# Side-chain mutations in a minibinder against nucleoid-associated protein E4H34_05265

The target was nucleoid-associated protein E4H34_05265 from Alphaproteobacteria.

Target sequence: MREILEQAKQMQQKAADMQRAMADVEVEGAAGGGMVRAVLSGNGVLKRVIIDPSLMKESEREILEDLVVAAHGDAKAKLERRMADEMKELAGKFGLPPGLGI

Starting binder: PSGPDRRGLLREHARLMREFNALAREKASYLRQFHAAVAAGAPGSRQYYFFQEAVRVNKQIVEVLEQIVEVEDLLAQ

Modelled complex:
């Protein structure tokens, strides 16, 4: 049982390490050929919106609003893919011994 | 340990092993649901839920395994 215990402890530590590392992760989404970019933290918090100055006109307001939504959607999709990849690696690597639940 | 104490430790070991086996099945179920959610393209919140439940059960497994190892050490004295 000691080997199984050490494997389970290693999974627990790697999951905790992933959670801590995600707090420092930033993911950037873009729309309009990069004219609008949205930066999310690993926890999904919107940190910044970066807007090309050419969109800072009254005539461009609706386009800007659409591109902000699109850039946020792109960042969210990238964050979800990043998280899924990390979770999949842990789920495949640090399960219980073969035949017990992996 | 002498006769009655040894029998008590053996009963506790059997109880802990049953708990460990049940938790191992529960973790496996959450991991299967995680992999199914990933394959189905389910929302990230659903994928995250199953993964986090597997991690929560894994913590319970660690706690039970620590007790199993302690009982095994006492039985070996």
């Amino acid at each position: 049982m000691r080997e199984i215990l050490e494997q389970a402890k290693q999974m627990q530590q790697k999951a905790a390490d992933m959670q801590r590392a995600m707090a420092d992760v930033e993911v950037e989404g873009a729309a309009g050929g990069g004219m609008v970019r949205a930066v999310l933290s690993g926890n999904g918090v919107l940190k910044r919106v970066i807007i090309d100055p050419s969109l800072m006109k009254e005539s461009e307001r609706e386009i800007l609003e659409d591109l902000v939504v699109a850039a946020h959607g792109d960042a969210k999709a990238k964050l979800e893919r990043r998280m899924a990849d990390e979770m999949k690696e842990l789920a495949g690597k640090f399960g219980l011994p073969p035949g017990l639940g992996i | 340990p002498s006769g009655p104490d040894r029998r008590g430790l053996l009963r506790e070991h059997a109880r802990l092993m049953r708990e460990f086996n049940a938790l191992a099945r529960e973790k496996a179920s959450y991991l299967r649901q995680f992999h199914a959610a990933v394959a189905a393209g389910a929302p990230g919140s659903r994928q995250y839920y199953f993964f986090q439940e597997a991690v929560r059960v894994n913590k319970q497994i660690v706690e039970v395994l620590e007790q199993i190892v302690e009982v095994e050490d006492l039985l070996a004295q």

All structures and binding outcomes described here were computed, and none was measured.

## Val62→Leu and Glu66→Leu

With Val62→Leu and Glu66→Leu, predicted binding held steady. On the binder's second helix, Leu62 lay against target Ala8 and Lys9, as valine had. Leu66 still touched target Leu5 but, being uncharged, lost the salt bridge to Lys9, which therefore seemed dispensable. The starting design remained the running best.

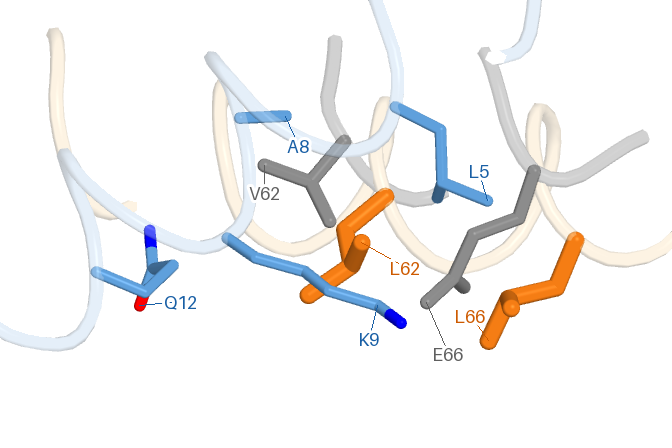
Val62→Leu and Glu66→Leu beside target Leu5, Ala8, Lys9 and Gln12, with old side chains gray, new ones orange and target residues blue. Dashes in these pictures mark polar contacts in a single prediction; the text goes by what most predictions agree on, which may be fewer bonds.

## Arg25→Glu and Lys27→Arg

Under Arg25→Glu and Lys27→Arg, the modelled interface became neither stronger nor weaker. Both lay on the binder's first helix. Position 25 had no lasting target contact with either charge, while Arg27, long and basic like lysine, still rested on target Met11.

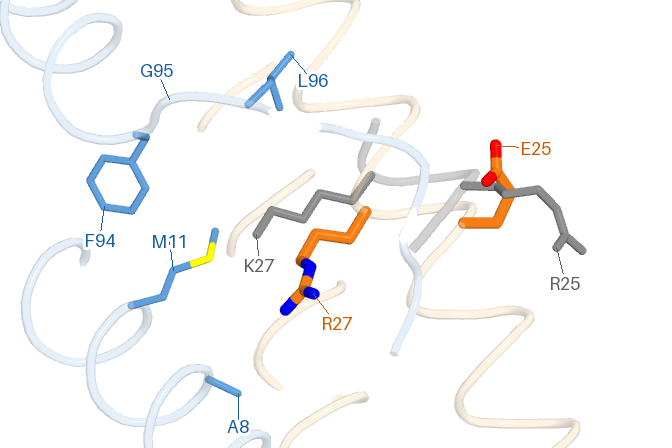
Lys27→Arg and Arg25→Glu, with target Ala8, Met11, Phe94 and Leu96.

## Tyr48→Lys, Val62→Ala and Leu65→Val

The prediction for Tyr48→Lys, Val62→Ala and Leu65→Val showed no departure from the running best. Tyr48 had hydrogen-bonded to target Gln19 and touched Met83; lysine met Met87 instead. Ala62 only grazed the target, and Val65 kept target Leu5 while exchanging Ile4 for Met1. New contacts from the binder's first helix may have compensated.

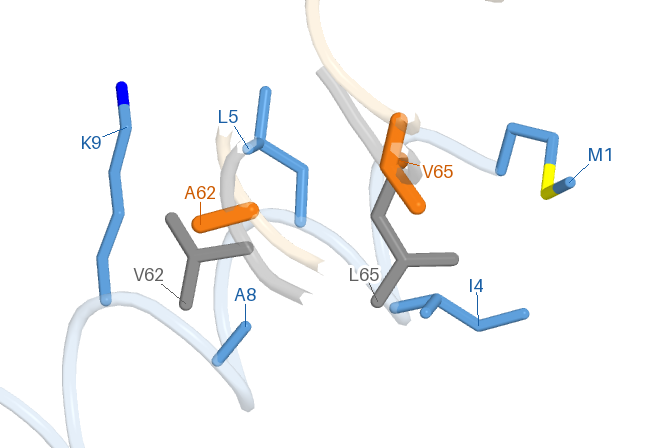
Leu65→Val and Val62→Ala near target Met1, Ile4, Leu5, Ala8 and Lys9.

## Gln47→Ile, Val55→His and Leu65→Trp

The candidate carrying Gln47→Ile, Val55→His and Leu65→Trp was expected to bind less tightly than the running best. Ile47 sat more fully against target Ala84 and Met87, and His55 retained Ala15. Trp65 traded target Ile4 for Met1, and the binder shifted. The bulky indole may have fitted poorly, although its effect was not isolated.

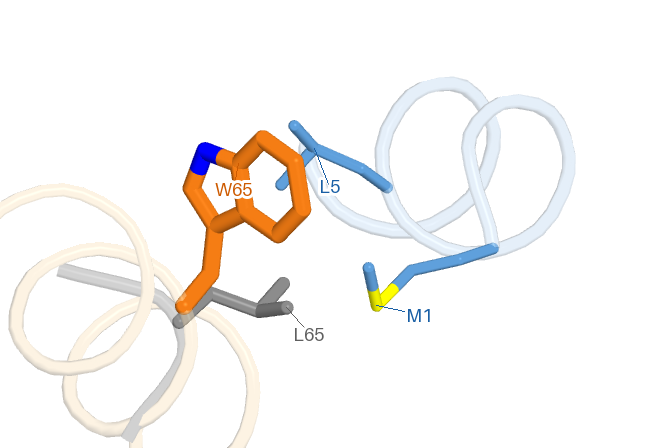
Leu65→Trp beside target Met1 and Leu5, with the old binder superimposed on the new pose.

## Val62→Ala and Glu72→Pro

With Val62→Ala and Glu72→Pro, computed binding was essentially unchanged. Alanine gave up valine's packing on target Ala8 and Lys9, and proline, which disrupts helices, lost glutamate's contact with target Met1. The binder moved, and new backbone hydrogen bonds from its Gly44 and Ser45 to target Glu80 perhaps offset these losses.

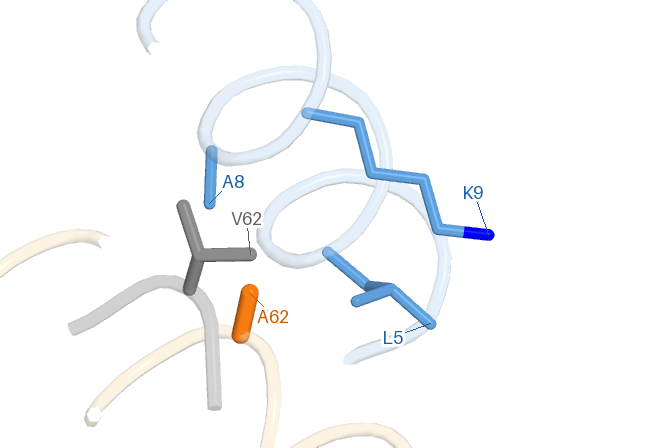
Val62→Ala near target Leu5, Ala8 and Lys9.

## Met17→Ile, Lys27→Thr and His35→Phe

Under Met17→Ile, Lys27→Thr and His35→Phe, the predicted interface kept its strength. The shorter Ile17 and Thr27 withdrew from target Met1 and Met11, respectively. Phe35 nestled against target Ala91, Phe94 and Leu96, where histidine had only brushed Ala91. Hydrophobic gains and losses along the first helix may have cancelled.

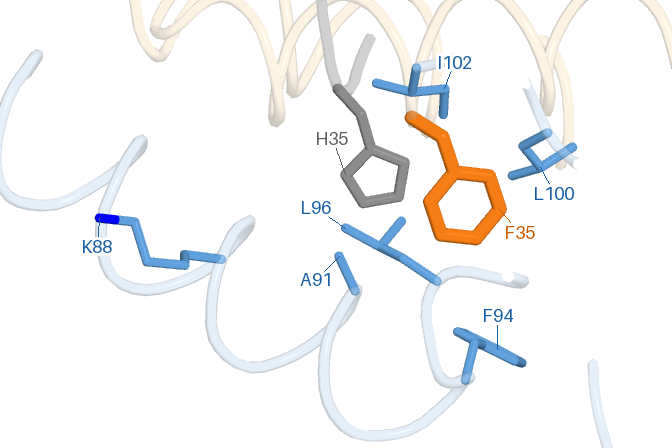
His35→Phe among target Lys88, Ala91, Phe94 and Leu96.

## Val55→Leu and Glu66→Asp

For Val55→Leu and Glu66→Asp, predicted affinity matched the running best. The longer Leu55 reached target Met11 as well as Ala15. The shorter Asp66 preserved the salt bridge to target Lys9 but no longer touched Leu5.

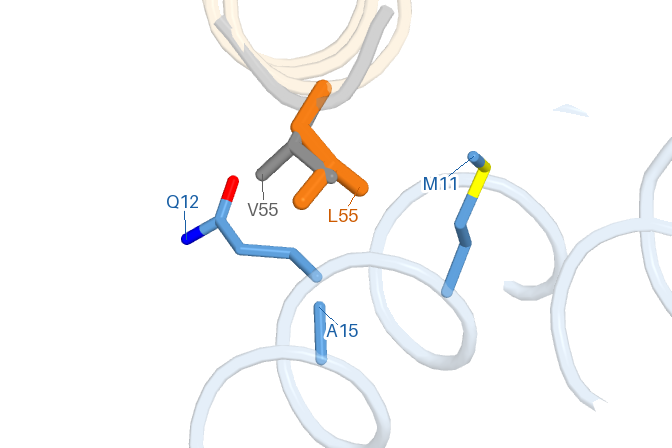
Val55→Leu with target Met11, Gln12 and Ala15.

## Phe51→Asp and Asp73→Ser

The Phe51→Asp and Asp73→Ser candidate was predicted to bind far less tightly than the running best. It could not be placed reliably on the target. Phe51 had lain against target Met18, Met87 and Leu90, and Asp73 had formed a salt bridge with Arg2. Putting a carboxylate into that hydrophobic patch was the likelier cause, though both mutations may have contributed.

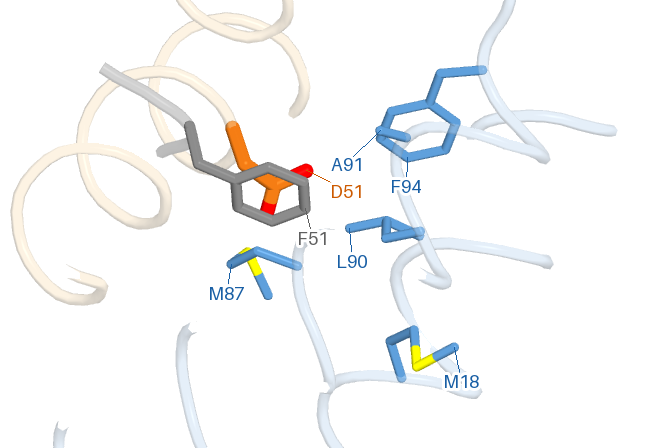
Phe51→Asp with target Met18, Met87, Leu90 and Phe94.

## Lys27→Arg, Phe51→Tyr and Val62→Ile

With Lys27→Arg, Phe51→Tyr and Val62→Ile, modelled binding stayed level. Arg27 only skimmed the target. Tyr51 kept target Leu90 and gained Ala15 but lost Met18 and Met87, while Ile62 added Leu5 and Gln12 to valine's contacts. A gain at position 62 may have masked a cost of the added hydroxyl at 51.

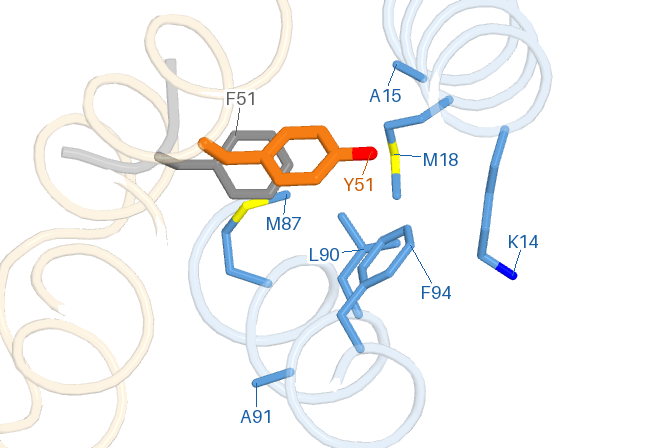
Phe51→Tyr among target Ala15, Met18, Met87 and Leu90.

## Leu65→Tyr and Val69→Leu

Under Leu65→Tyr and Val69→Leu, the computed interface became weaker. Tyr65 touched target Met1 and Leu5 rather than Ile4 and Leu5, Leu69 lost valine's hold on Met1 and Arg2, and the pose changed. Together with the tryptophan candidate, this suggested little room for an aromatic ring at position 65.

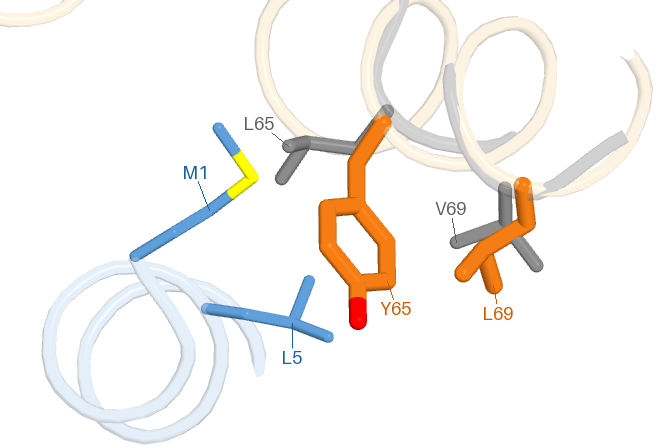
Leu65→Tyr and Val69→Leu near target Met1 and Leu5, with the old binder superimposed on the new pose.

## Ala24→Arg and Val62→Ile

For Ala24→Arg and Val62→Ile, predicted affinity improved over the running best. Arg24 just reached target Leu100, where alanine had made no lasting contact. Ile62 again spanned target Leu5, Ala8, Lys9 and Gln12, its extra carbon plausibly filling space that valine left open. Neither mutation was tested alone. Both were carried forward in the new running best.

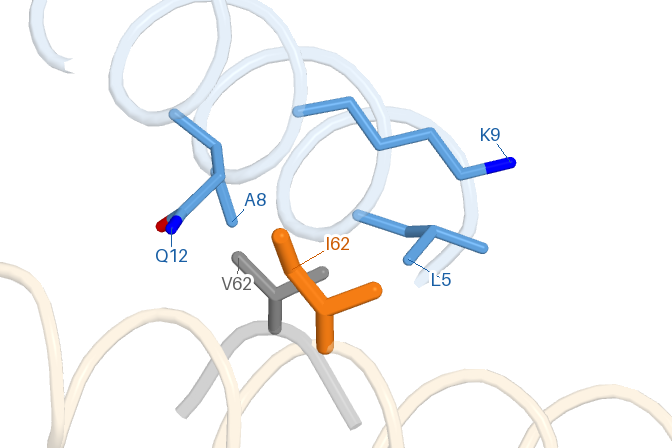
Val62→Ile against target Leu5, Ala8, Lys9 and Gln12.

## Phe20→Val, Asn58→Tyr and Ile68→Phe

The candidate with Phe20→Val, Asn58→Tyr and Ile68→Phe was expected to bind more weakly than the running best. Val20 lost the ring's packing on target Met1 and Ile4, while Phe68 stayed on Met1. Asn58 had hydrogen-bonded to target Gln12 and the Ala8 backbone; tyrosine merely pressed against them and bonded to the Ile102 backbone instead. The small amide may have suited this site better.

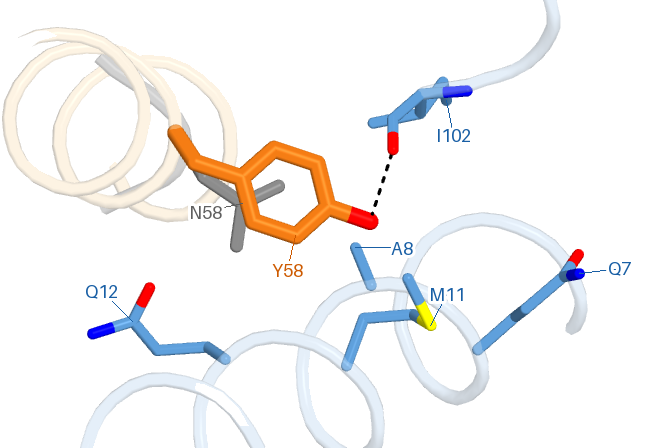
Asn58→Tyr with target Ala8, Met11, Gln12 and Ile102.

## Leu31→Val, Phe51→Ile and Glu66→Asp

With Leu31→Val, Phe51→Ile and Glu66→Asp, predicted binding weakened. Val31 fell short of target Pro97. Ile51 retained target Leu90 and Phe94 but lost Ala15 and Met18, and Asp66 this time formed no salt bridge with Lys9. Hydrophobicity alone seemed insufficient at position 51, although every side chain here had been shortened.

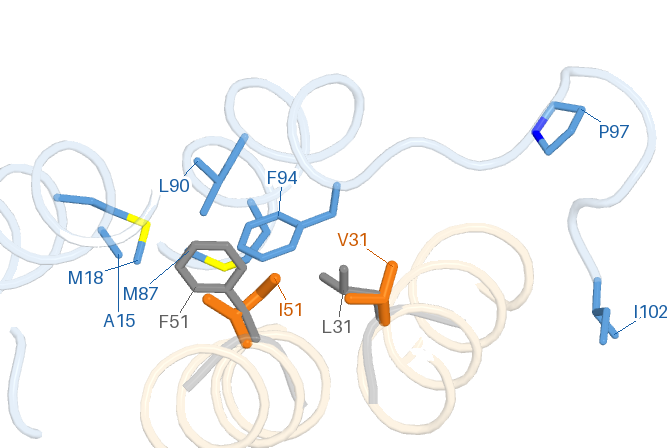
Phe51→Ile and Leu31→Val with target Ala15, Met18, Leu90, Phe94 and Pro97.

## Ile62→Ala and Asp73→Tyr

Under Ile62→Ala and Asp73→Tyr, the modelled interface lost strength. Ala62 kept only glancing contact with target Leu5 and Ala8, and Tyr73 lost the salt bridge to Arg2 without finding another partner. Alanine had been tolerated in place of valine, so the decline probably reflected isoleucine's broader packing, the missing charge pair, or both.

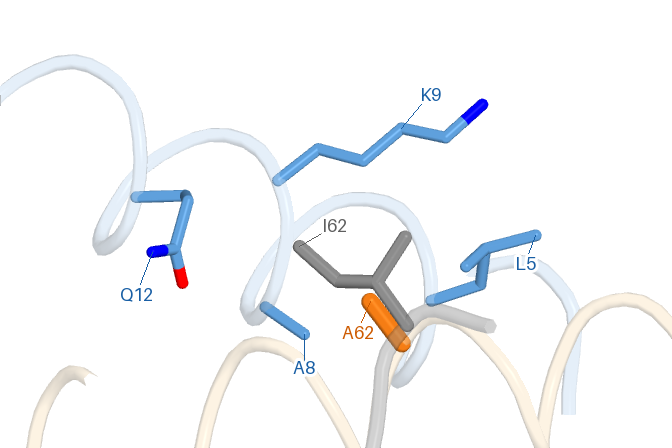
Ile62→Ala near target Leu5, Ala8, Lys9 and Gln12.

## Leu10→Glu, Ala54→Ile and Val57→Leu

For Leu10→Glu, Ala54→Ile and Val57→Leu, computed affinity rose above the running best. These positions had lacked lasting target contacts, and afterwards only Ile54 brushed target Met11, so their own contacts did not explain the gain. The effect may have been indirect: binder Phe51 gained target Gln19 and Met87, although binder Phe20 left Met1 and Ile4. This candidate became the running best.

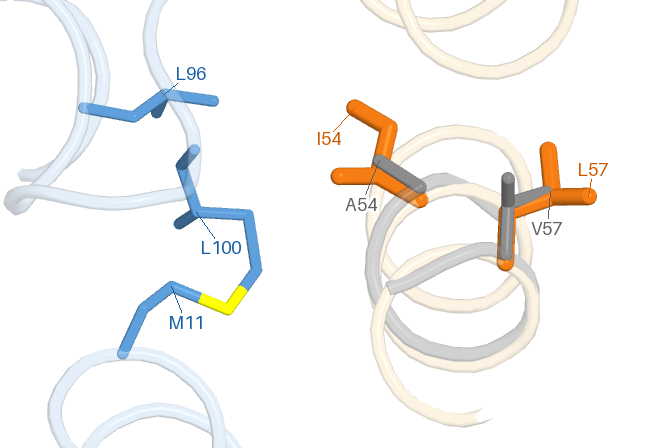
Ala54→Ile and Val57→Leu with target Met11, Leu96 and Leu100.

## Glu10→Leu, Phe51→Tyr and Ile54→Ala

The candidate combining Glu10→Leu, Phe51→Tyr and Ile54→Ala was predicted to bind much less tightly than the running best. The reversions at positions 10 and 54 left their own contacts unchanged. Tyr51 kept only target Leu90, losing Ala15, Met18, Gln19 and Met87. Tyrosine had been tolerated earlier, so its cost may have depended on its surroundings or been compounded by the reversions.

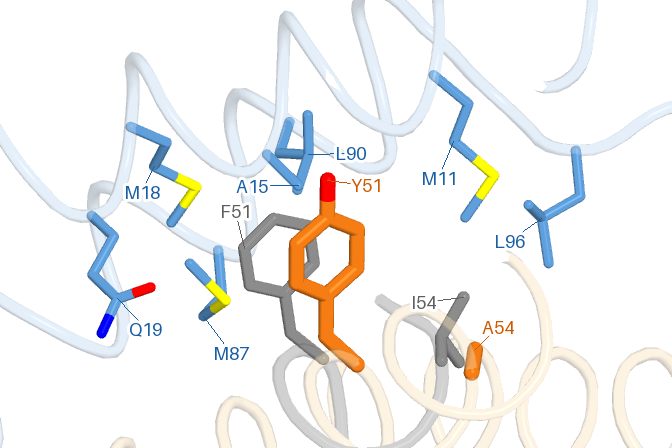
Phe51→Tyr and Ile54→Ala among target Met11, Ala15, Met18, Met87 and Leu90.

## His35→Gln, Val38→Trp and Pro43→Val

With His35→Gln, Val38→Trp and Pro43→Val, predicted binding weakened sharply. Gln35 left target Ala91 and only grazed Gly99, while Trp38 met Ala84 instead of Lys88 and Ala91. Val43, in the binder's loop, touched target Glu80 more fully, but binder Phe34, Ser45 and Gln47 each lost contacts. Tryptophan may have been too large, and removing proline may have loosened the loop.

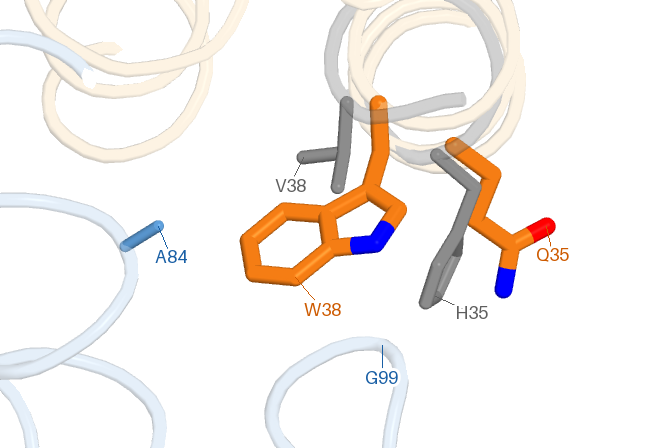
Val38→Trp and His35→Gln near target Ala84 and Gly99, with the old binder superimposed on the new pose.

## Final design

The best design carried Leu10→Glu, Ala24→Arg, Ala54→Ile, Val57→Leu and Val62→Ile. It was predicted to bind far better than the starting design, with a confidently modelled interface.

Final binder: PSGPDRRGLEREHARLMREFNALRREKASYLRQFHAAVAAGAPGSRQYYFFQEIVRLNKQIIEVLEQIVEVEDLLAQ

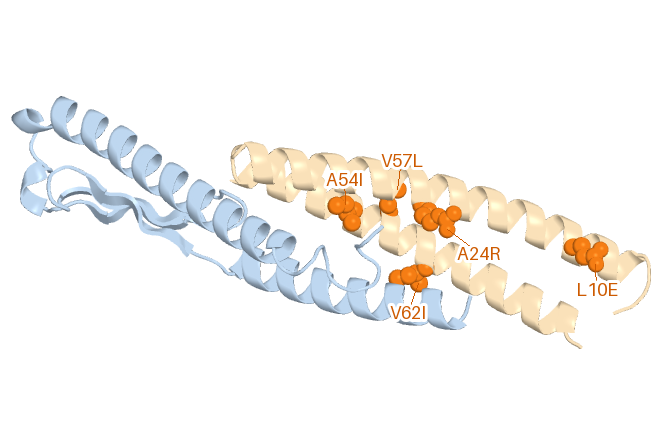
The final complex, with the target pale blue, the binder pale orange and side chains that differ from the start as orange spheres.

## What the target wants from a binder

The predictions favored hydrophobic side chains of well-matched size, led by the binder's second helix. Phenylalanine suited position 51, bridging target Ala15, Met18 and Gln19 to Met87 and Leu90. Isoleucine suited position 62, covering target Leu5, Ala8, Lys9 and Gln12. Aliphatic residues at 65 and 69 fitted the target's N-terminal end, while binder Phe34, His35 and Val38 gathered around target Ala91. Binder Ile54, Leu57, Glu10 and Arg24 accompanied predicted gains despite little or no direct contact.

The favored polar contacts joined binder Asn58 to target Ala8 and Gln12, binder Gly44 and Ser45 to target Glu80, and binder Asp73 to target Arg2. The salt bridge from binder Glu66 appeared less important.

Although the mutations were always tested in combination, the predictions argued against a charged or smaller residue at binder position 51, and against large aromatic residues at 38, 58 and 65.